# Nanobody mutations at the surface of a bacterial DUF3795 protein

The nanobody covers a surface of loops and short helical stretches on its target, a bacterial DUF3795 domain-containing protein. Charged, polar and aromatic side chains lie close together here, and all three complementarity-determining regions (CDRs) reach the patch. All structures and binding effects are computed predictions, not measurements.

Target sequence: MNMIGVCGDNCSCCPRYLATQARSLEELEKVKELWVRLGLRDRDFSVHNLACSGCTPKNTCAYSKIRDCAYEKGIDNCGLCQEYPCESIMVVFEKSMDLKSKASDVCSPEEIEVLDKAFFSKEKNLDQVRSNTK

Starting nanobody: EVQLVESGGGLVQPGGSLRLSCAASGFNFDDGFMSWVRQAPGKGLEWVADILDDGNYQYYVDSVKGRFTISRDNAKKSLYLQMNSLRAEDTAVYYCARLEYDYDTRKETFHRGQGTLVTVSS

This is the structural model for those sequences.
Amino acid sequence: MNMIGVCGDNCSCCPRYLATQARSLEELEKVKELWVRLGLRDRDFSVHNLACSGCTPKNTCAYSKIRDCAYEKGIDNCGLCQEYPCESIMVVFEKSMDLKSKASDVCSPEEIEVLDKAFFSKEKNLDQVRSNTK
Amino acid sequence: EVQLVESGGGLVQPGGSLRLSCAASGFNFDDGFMSWVRQAPGKGLEWVADILDDGNYQYYVDSVKGRFTISRDNAKKSLYLQMNSLRAEDTAVYYCARLEYDYDTRKETFHRGQGTLVTVSS
């Protein structure tokens, strides 16, 4: 089952979400080491703040501006927005592709496959959502 | 502004129990995780327990598993730590904590109260 967040990420495949559902500090530590390699967190960053229960209006994330926008409009993700793709979501896609480029330098093929499903398919996922609402 | 006020510490004999409380204000208590951390004399901070906003995720450091229970009451904006089977090694100042991460600045902000002292001694 795919849980597509506001930005188009797939929470069903997200390492943070999965480690949290497993209730496993060991798995969260693995996520931290990956996030450090990706440049998303500093090495002395607390692993405790990596727990994530999914894309909810109360959670903070890197894309809180579009998340706040979606929730104010009463839509589950940007694929359901009349203005899609707007300037704000296009900036998110650009940042996502920048991260994908960095990931190829520091991640194993297995890690890349996971990240691709979870984080590097935003536009594809939102385009599919948009198609399905017609 | 974020305010966290701990209470419930004291002197207790080994094998005894205490319940710590934390009153929170100045932020949306229902969101995110809350933690108990402790600092033993001459030591750094140690994360003791975490609880996520809905209570479905709870983490404990190995040394307290089975003895301590973290809980929260979102309606009262309160965080709790039930400590049973206390040992001398549990002696510390206990802090209610919230760790926030700013994605723009990549900085953690560590919010904690004044702490409440727990002394486990014969």
């Amino acid at each position: 089952m795919n849980m597509i967040g506001v930005c188009g990420d797939n929470c069903s495949c997200c390492p943070r979400y999965l480690a949290t559902q497993a209730r496993s500090l060991e798995e969260l530590e693995k996520v931290k080491e990956l996030w450090v390699r990706l440049g998303l967190r500093d090495r002395d960053f607390s692993v405790h703040n990596l727990a994530c229960s999914g894309c909810t209006p109360k959670n903070t994330c890197a894309y809180s501006k579009i998340r706040d926008c979606a929730y104010e409009k009463g839509i589950d993700n940007c694929g359901l927005c009349q203005e899609y793709p707007c300037e704000s979501i296009m900036v998110v896609f650009e940042k996502s592709m920048d991260l994908k480029s960095k990931a190829s330098d520091v991640c194993s093929p297995e890690e890349i496959e996971v990240l691709d499903k979870a984080f590097f398919s935003k536009e594809k996922n939102l385009d599919q959502v948009r198609s399905n609402t017609k | 502004e974020v305010q966290l006020v701990e209470s419930g510490g004291g002197l207790v004999q080994p094998g005894g129990s205490l319940r710590l409380s934390c009153a929170a204000s100045g932020f949306n208590f229902d969101d995110g995780f809350m933690s108990w951390v402790r600092q033993a004399p001459g030591k750094g901070l140690e994360w003791v327990a975490d609880i996520l906003d809905d209570g479905n995720y709870q983490y404990y450091v190995d040394s307290v598993k089975g003895r301590f229970t973290i809980s929260r009451d979102n309606a009262k904006k309160s965080l709790y730590l039930q400590m049973n089977s206390l040992r001398a090694e549990d002696t510390a100042v206990y802090y209610c904590a919230r760790l926030e991460y700013d994605y723009d600045t990549r900085k953690e902000t560590f919010h904690r109260g004044q702490g409440t002292l727990v002394t486990v001694s014969s």

Numbering is sequential along each chain and follows no antibody scheme. Each mutant is compared with the parent sequence, meaning the best design up to that point.

## Y57L

Leucine replaces CDR2 Tyr57, which rests against target Thr20, Arg23 and Ala51. Predicted affinity is essentially unchanged, and the parent sequence stays. Leu57 touches only Arg23, so the ring's broader coverage appears dispensable in this setting.

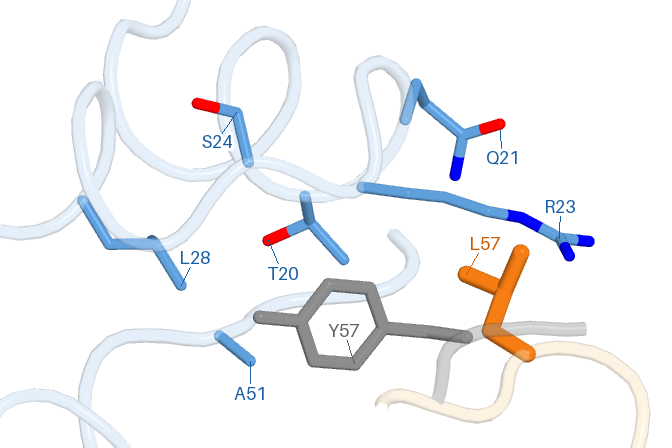
Y57L near target Thr20, Arg23 and Ala51, with the old side chain gray, the new one orange and target residues blue. Each close-up shows one of several predicted models, with close polar atoms joined by dashes; the discussion ignores those that don't recur across predictions.

## D50E + Y59W

In CDR2, Asp50 touches and hydrogen-bonds to target His48, while Tyr59 lies against target Leu25 and His48. The double mutant outperforms in silico and becomes the parent sequence. Glu50 and Trp59 keep the same partners. Elsewhere, binder Arg106 gains a salt bridge to target Asp42, and binder Phe33 leaves His48. The larger side chains may fit around the histidine better, but neither mutation can be credited alone.

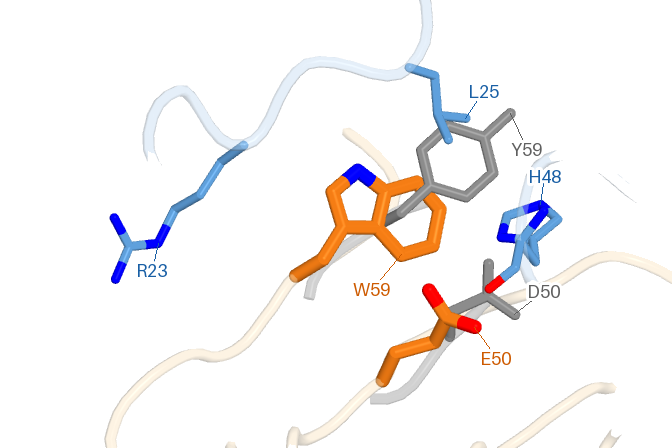
D50E + Y59W with target Arg23, Leu25 and His48.

## F33S + Y103A

Two aromatic rings are removed: CDR1 Phe33 contacts target Ala51, and CDR3 Tyr103 hydrogen-bonds to target Arg41 while lying across Thr60, Cys61 and Ala62. The mutant ranks lower. Ser33 makes no stable contact, and Ala103 only grazes Cys61 and Ala62. Lost packing is a likely cause, although the share of each position is unresolved.

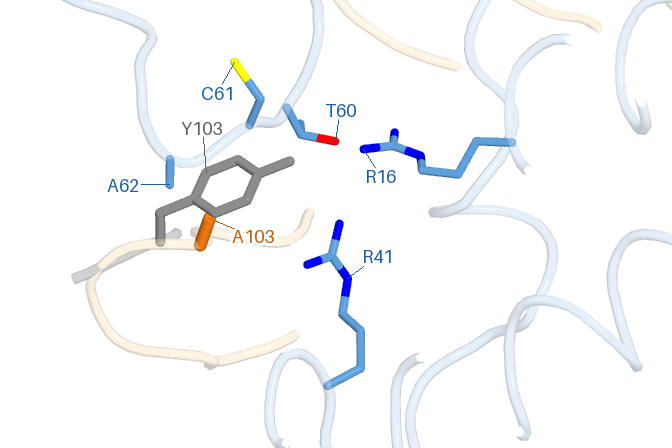
Y103A beside target Arg41, Thr60, Cys61 and Ala62.

## Y103D

Binder Tyr103, which spans target Arg41 and the loop from Thr60 to Ala62, now becomes aspartate. Predicted affinity decreases sharply. No reliable binding geometry emerges, so new contacts cannot be assigned. Although aspartate could in principle pair with arginine, it is probably too short to span the site and costly to shield from water.

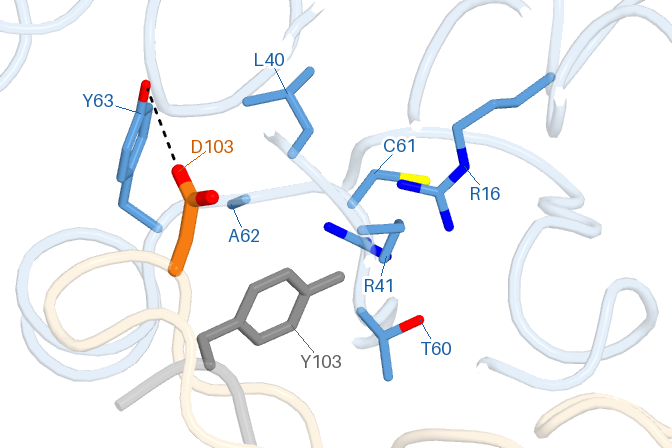
Y103D with target Arg16, Arg41 and Thr60 through Tyr63.

## D30K + Y101E

CDR1 Asp30 forms a salt bridge with target Lys58, and CDR3 Tyr101 sits against target Arg41 and Phe45. The predicted effect of replacing them with lysine and glutamate is strongly negative, and the nanobody cannot be placed with confidence. Repulsion between the lysines and loss of aromatic packing are both plausible causes.

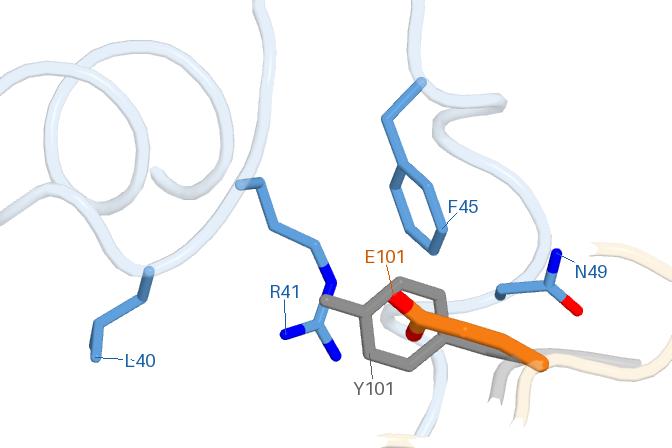
Y101E among target Leu40, Arg41, Phe45 and Asn49.

## Y103S

Serine takes the place of binder Tyr103, keeping a hydroxyl but removing the ring between target Arg41 and the Thr60 loop. The modelled interaction gets weaker. Ser103 touches target Ala62 and hydrogen-bonds to its backbone, but does not reach Arg41, Thr60 or Cys61. Together with the alanine and aspartate mutants, this suggests that the site favors tyrosine's length and flat surface.

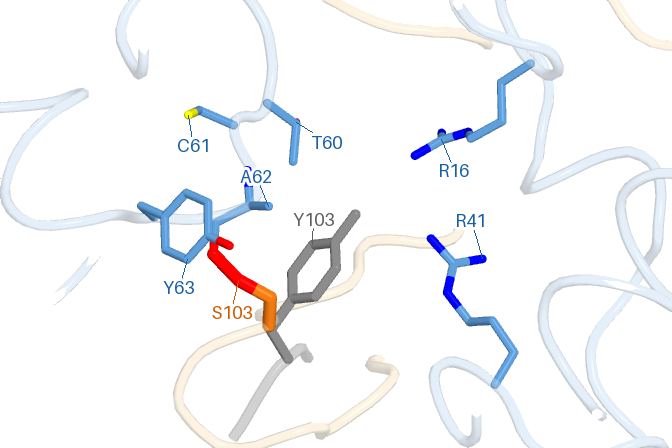
Y103S near target Arg41, Thr60, Cys61 and Ala62.

## E50Q

Binder Glu50, which contacts and hydrogen-bonds to target His48, becomes its neutral amide counterpart. Predicted affinity increases, and the mutation is carried forward. Gln50 hydrogen-bonds to the His48 backbone, and binder Glu100 gains a backbone hydrogen bond with target Asn49. Glutamine may suit the site because it keeps glutamate's reach, can donate hydrogen bonds and brings no charge into the interface.

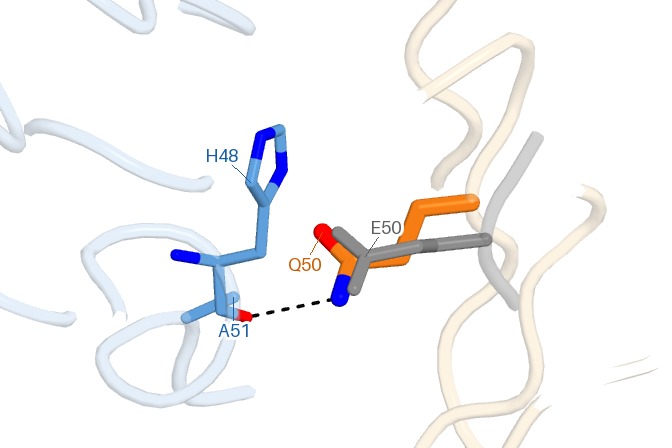
E50Q next to target His48 and Ala51.

## L52V + Y57V

Two CDR2 residues become valine: Leu52 touches target Thr20 and Ser53, while Tyr57 now lies against target Gln21 and Arg23 and hydrogen-bonds to Gln21. The mutant ranks about level with the parent sequence and is not retained. Val52 keeps Ser53, Val57 meets Thr20 and Arg23, and binder Gln58 gains a hydrogen bond to Arg23. Such rearrangements may offset the smaller side chains.

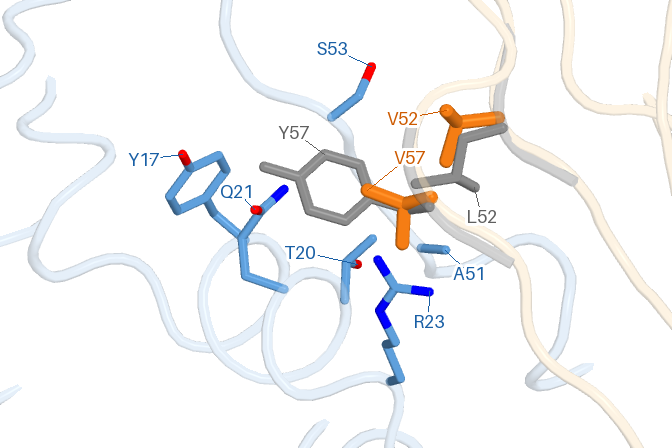
L52V + Y57V with target Thr20, Gln21, Arg23 and Ser53.

## D31N

CDR1 Asp31, in contact with target Lys58, loses its charge on becoming asparagine. The predicted effect is neutral, leaving the parent sequence in place. Asn31 keeps the contact, which suggests that the charge contributes little here.

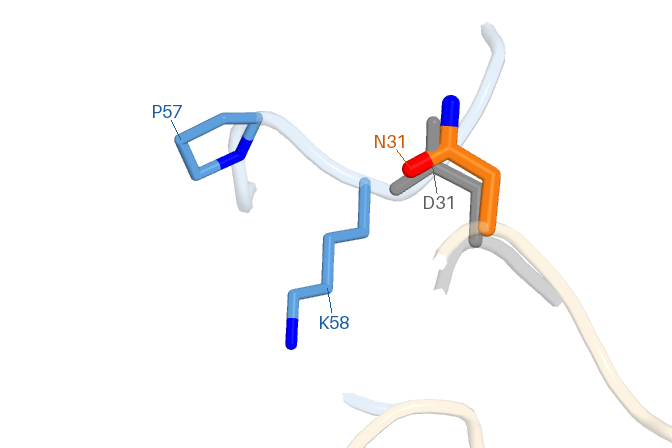
D31N beside target Pro57 and Lys58.

## Y101H

Histidine replaces binder Tyr101, whose ring leans on target Arg41 and Phe45. This mutant underperforms in silico by a wide margin and yields no dependable model of the complex. The single mutation points to Tyr101 itself as important, probably because a smaller, more polar ring cannot cover the arginine and phenylalanine as well.

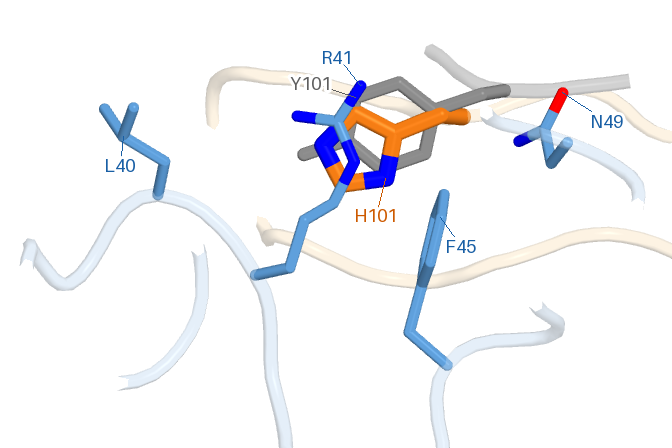
Y101H with target Leu40, Arg41, Phe45 and Asn49.

## L52N

Binder Leu52, lying against target Thr20 and Ser53, becomes the similarly sized but polar asparagine. The modelled interaction gets stronger, making this the new parent sequence. Asn52 hydrogen-bonds to Ser53. A polar partner seems to suit the serine hydroxyl better than the nonpolar contact that leucine or valine offers.

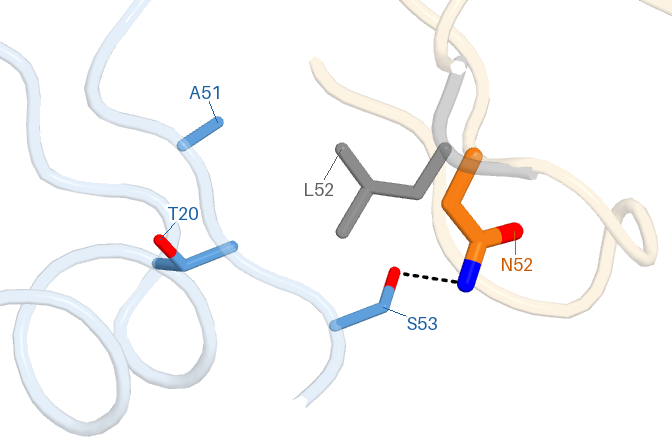
L52N near target Thr20, Ala51 and Ser53.

## N56Y

CDR2 Asn56, which has no persistent target contact in the parent sequence, becomes tyrosine. The mutant ranks far lower. Tyr56 makes a backbone hydrogen bond with target Arg23, while binder Gln58 loses its own and binder Tyr57 loses its packing and hydrogen bond at target Thr20. The ring may unsettle the CDR2 loop, though these shifts hardly explain so large a drop.

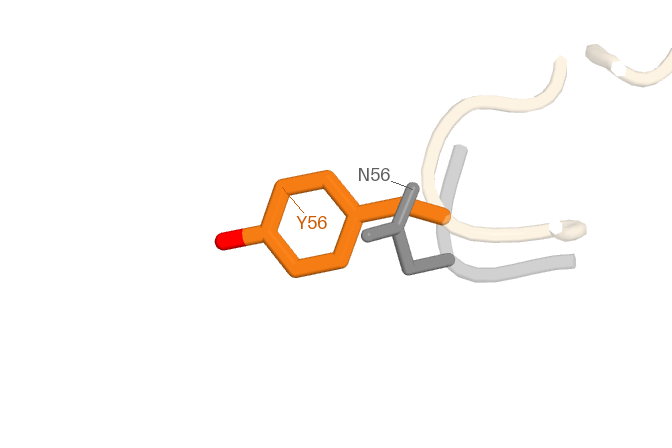
N56Y, with no target residue near enough to be drawn.

## W59Y + E108Q

Binder Trp59, against target Arg23 and His48, returns to tyrosine. CDR3 Glu108 becomes glutamine at a site where it touches target Phe45, Ser46 and Asn49 and hydrogen-bonds to Asn49 and the Ser46 backbone. Predicted affinity decreases. Tyr59 exchanges His48 for target Leu25, and Gln108 keeps the hydrogen bonds but loses the packing against Asn49. The smaller ring, the missing charge or both could be responsible.

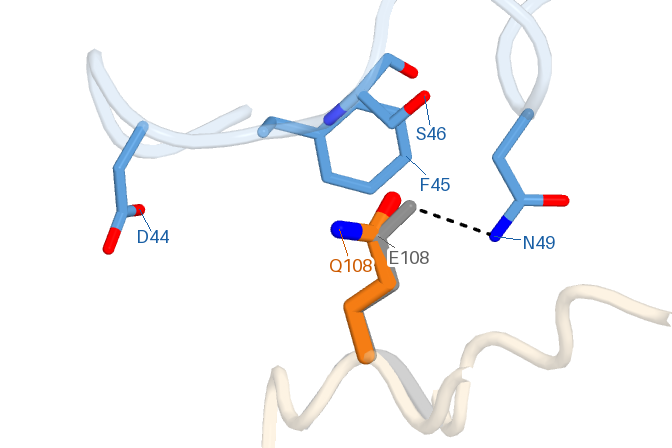
E108Q with target Asp44, Phe45, Ser46 and Asn49.

## F33M + L99Y

Methionine replaces binder Phe33, which now covers target Ala51, Cys52 and Ser53, and tyrosine replaces CDR3 Leu99, which sits among target Ser46, His48 and Asn49. The modelled interaction gets much weaker, with no trustworthy placement of the nanobody. Tyr99 may crowd a snug site and flexible Met33 may pack less well than a ring, but the effects cannot be separated.

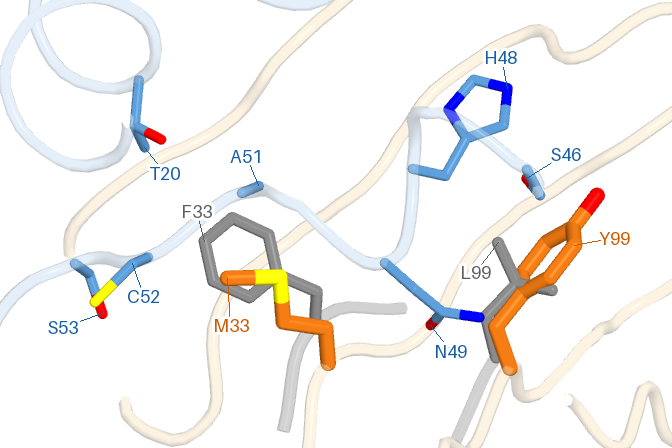
F33M + L99Y near target Ser46, His48, Asn49 and Ala51 through Ser53.

## E108F

Phenylalanine replaces binder Glu108, the hydrogen-bonding partner of target Ser46 and Asn49. A large negative effect is predicted. The nanobody docks differently, with Phe108 against the target's Leu40, Lys95 and Leu99. A bulky side chain without polar groups probably cannot sustain the original arrangement.

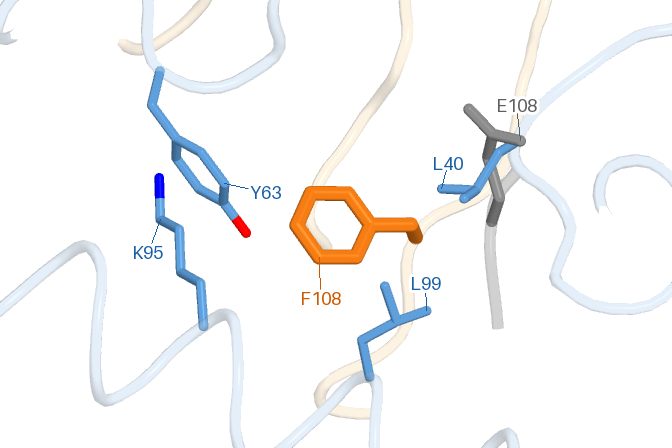
E108F with target Leu40, Tyr63, Lys95 and Leu99, the parent nanobody superimposed on the new pose.

## Q50D + R106G

Binder Gln50, hydrogen-bonded to the backbone of target His48, reverts to aspartate, and CDR3 Arg106, bonded to the backbone of target Gly39, becomes glycine. The pair severely underperforms in silico, leaving the binding geometry uncertain. Aspartate is shorter and restores a charge, while glycine removes a donor side chain and may loosen CDR3. Either could contribute.

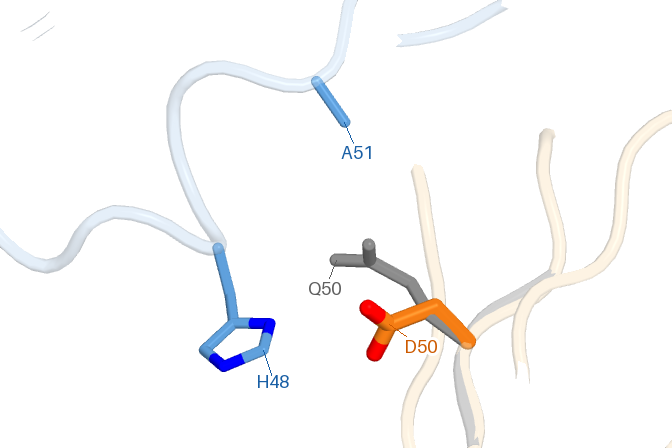
Q50D beside target His48 and Ala51, with the mutant superimposed on the parent pose.

## F33L

Leucine replaces binder Phe33 over target Ala51, Cys52 and Ser53. The mutant ranks lower than the parent sequence. Leu33 reaches only Ala51, and the hydrogen bonds from binder Tyr57 to target Thr20 and from binder Glu100 to target Asn49 disappear. In line with the serine and methionine double mutants, this stretch appears to favor a broad ring.

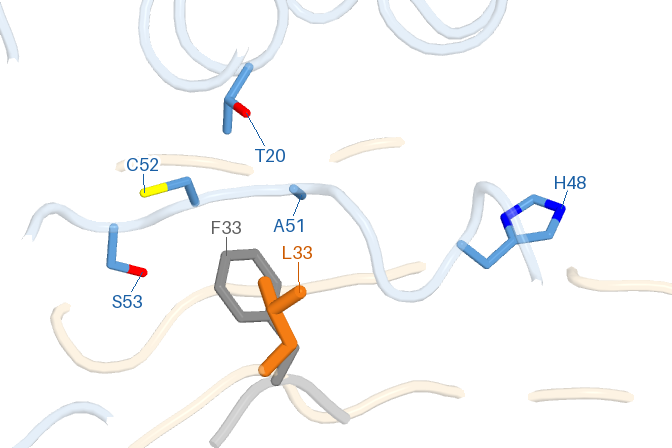
F33L with target Thr20, His48, Ala51, Cys52 and Ser53.

## D50Q + L52N + Y59W

The best design overall differs from the start by these three CDR2 mutations. It ranks far higher than the starting nanobody, and its interface is predicted with moderate confidence.

Final nanobody: EVQLVESGGGLVQPGGSLRLSCAASGFNFDDGFMSWVRQAPGKGLEWVAQINDDGNYQWYVDSVKGRFTISRDNAKKSLYLQMNSLRAEDTAVYYCARLEYDYDTRKETFHRGQGTLVTVSS

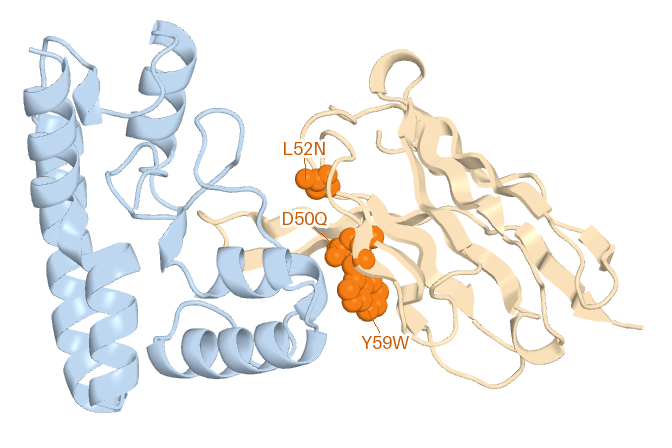
The final complex, with the target pale blue, the nanobody pale orange and the side chains that differ from the start as orange spheres.

The predictions favor a binder that combines aromatic packing with well-placed hydrogen bonds. Binder Phe33 covers target Ala51 to Ser53, binder Tyr101 meets target Arg41 and Phe45, and binder Tyr103 links Arg41 to the target's Thr60 loop. Neutral amides are preferred at binder positions 50 and 52, facing the target's His48 backbone and Ser53. Binder Glu108 supplies a polar partner for target Ser46 and Asn49. Binder Trp59, Leu99 and Arg106 also appear worth keeping, although that evidence comes only from paired mutations.

Binder positions 31 and 57 tolerate the replacements tested. The models disfavor shrinking or removing the rings at 33, 101 and 103, putting an acid in place of Tyr103 and probably Tyr101, and introducing bulky aromatics at 56 or 108.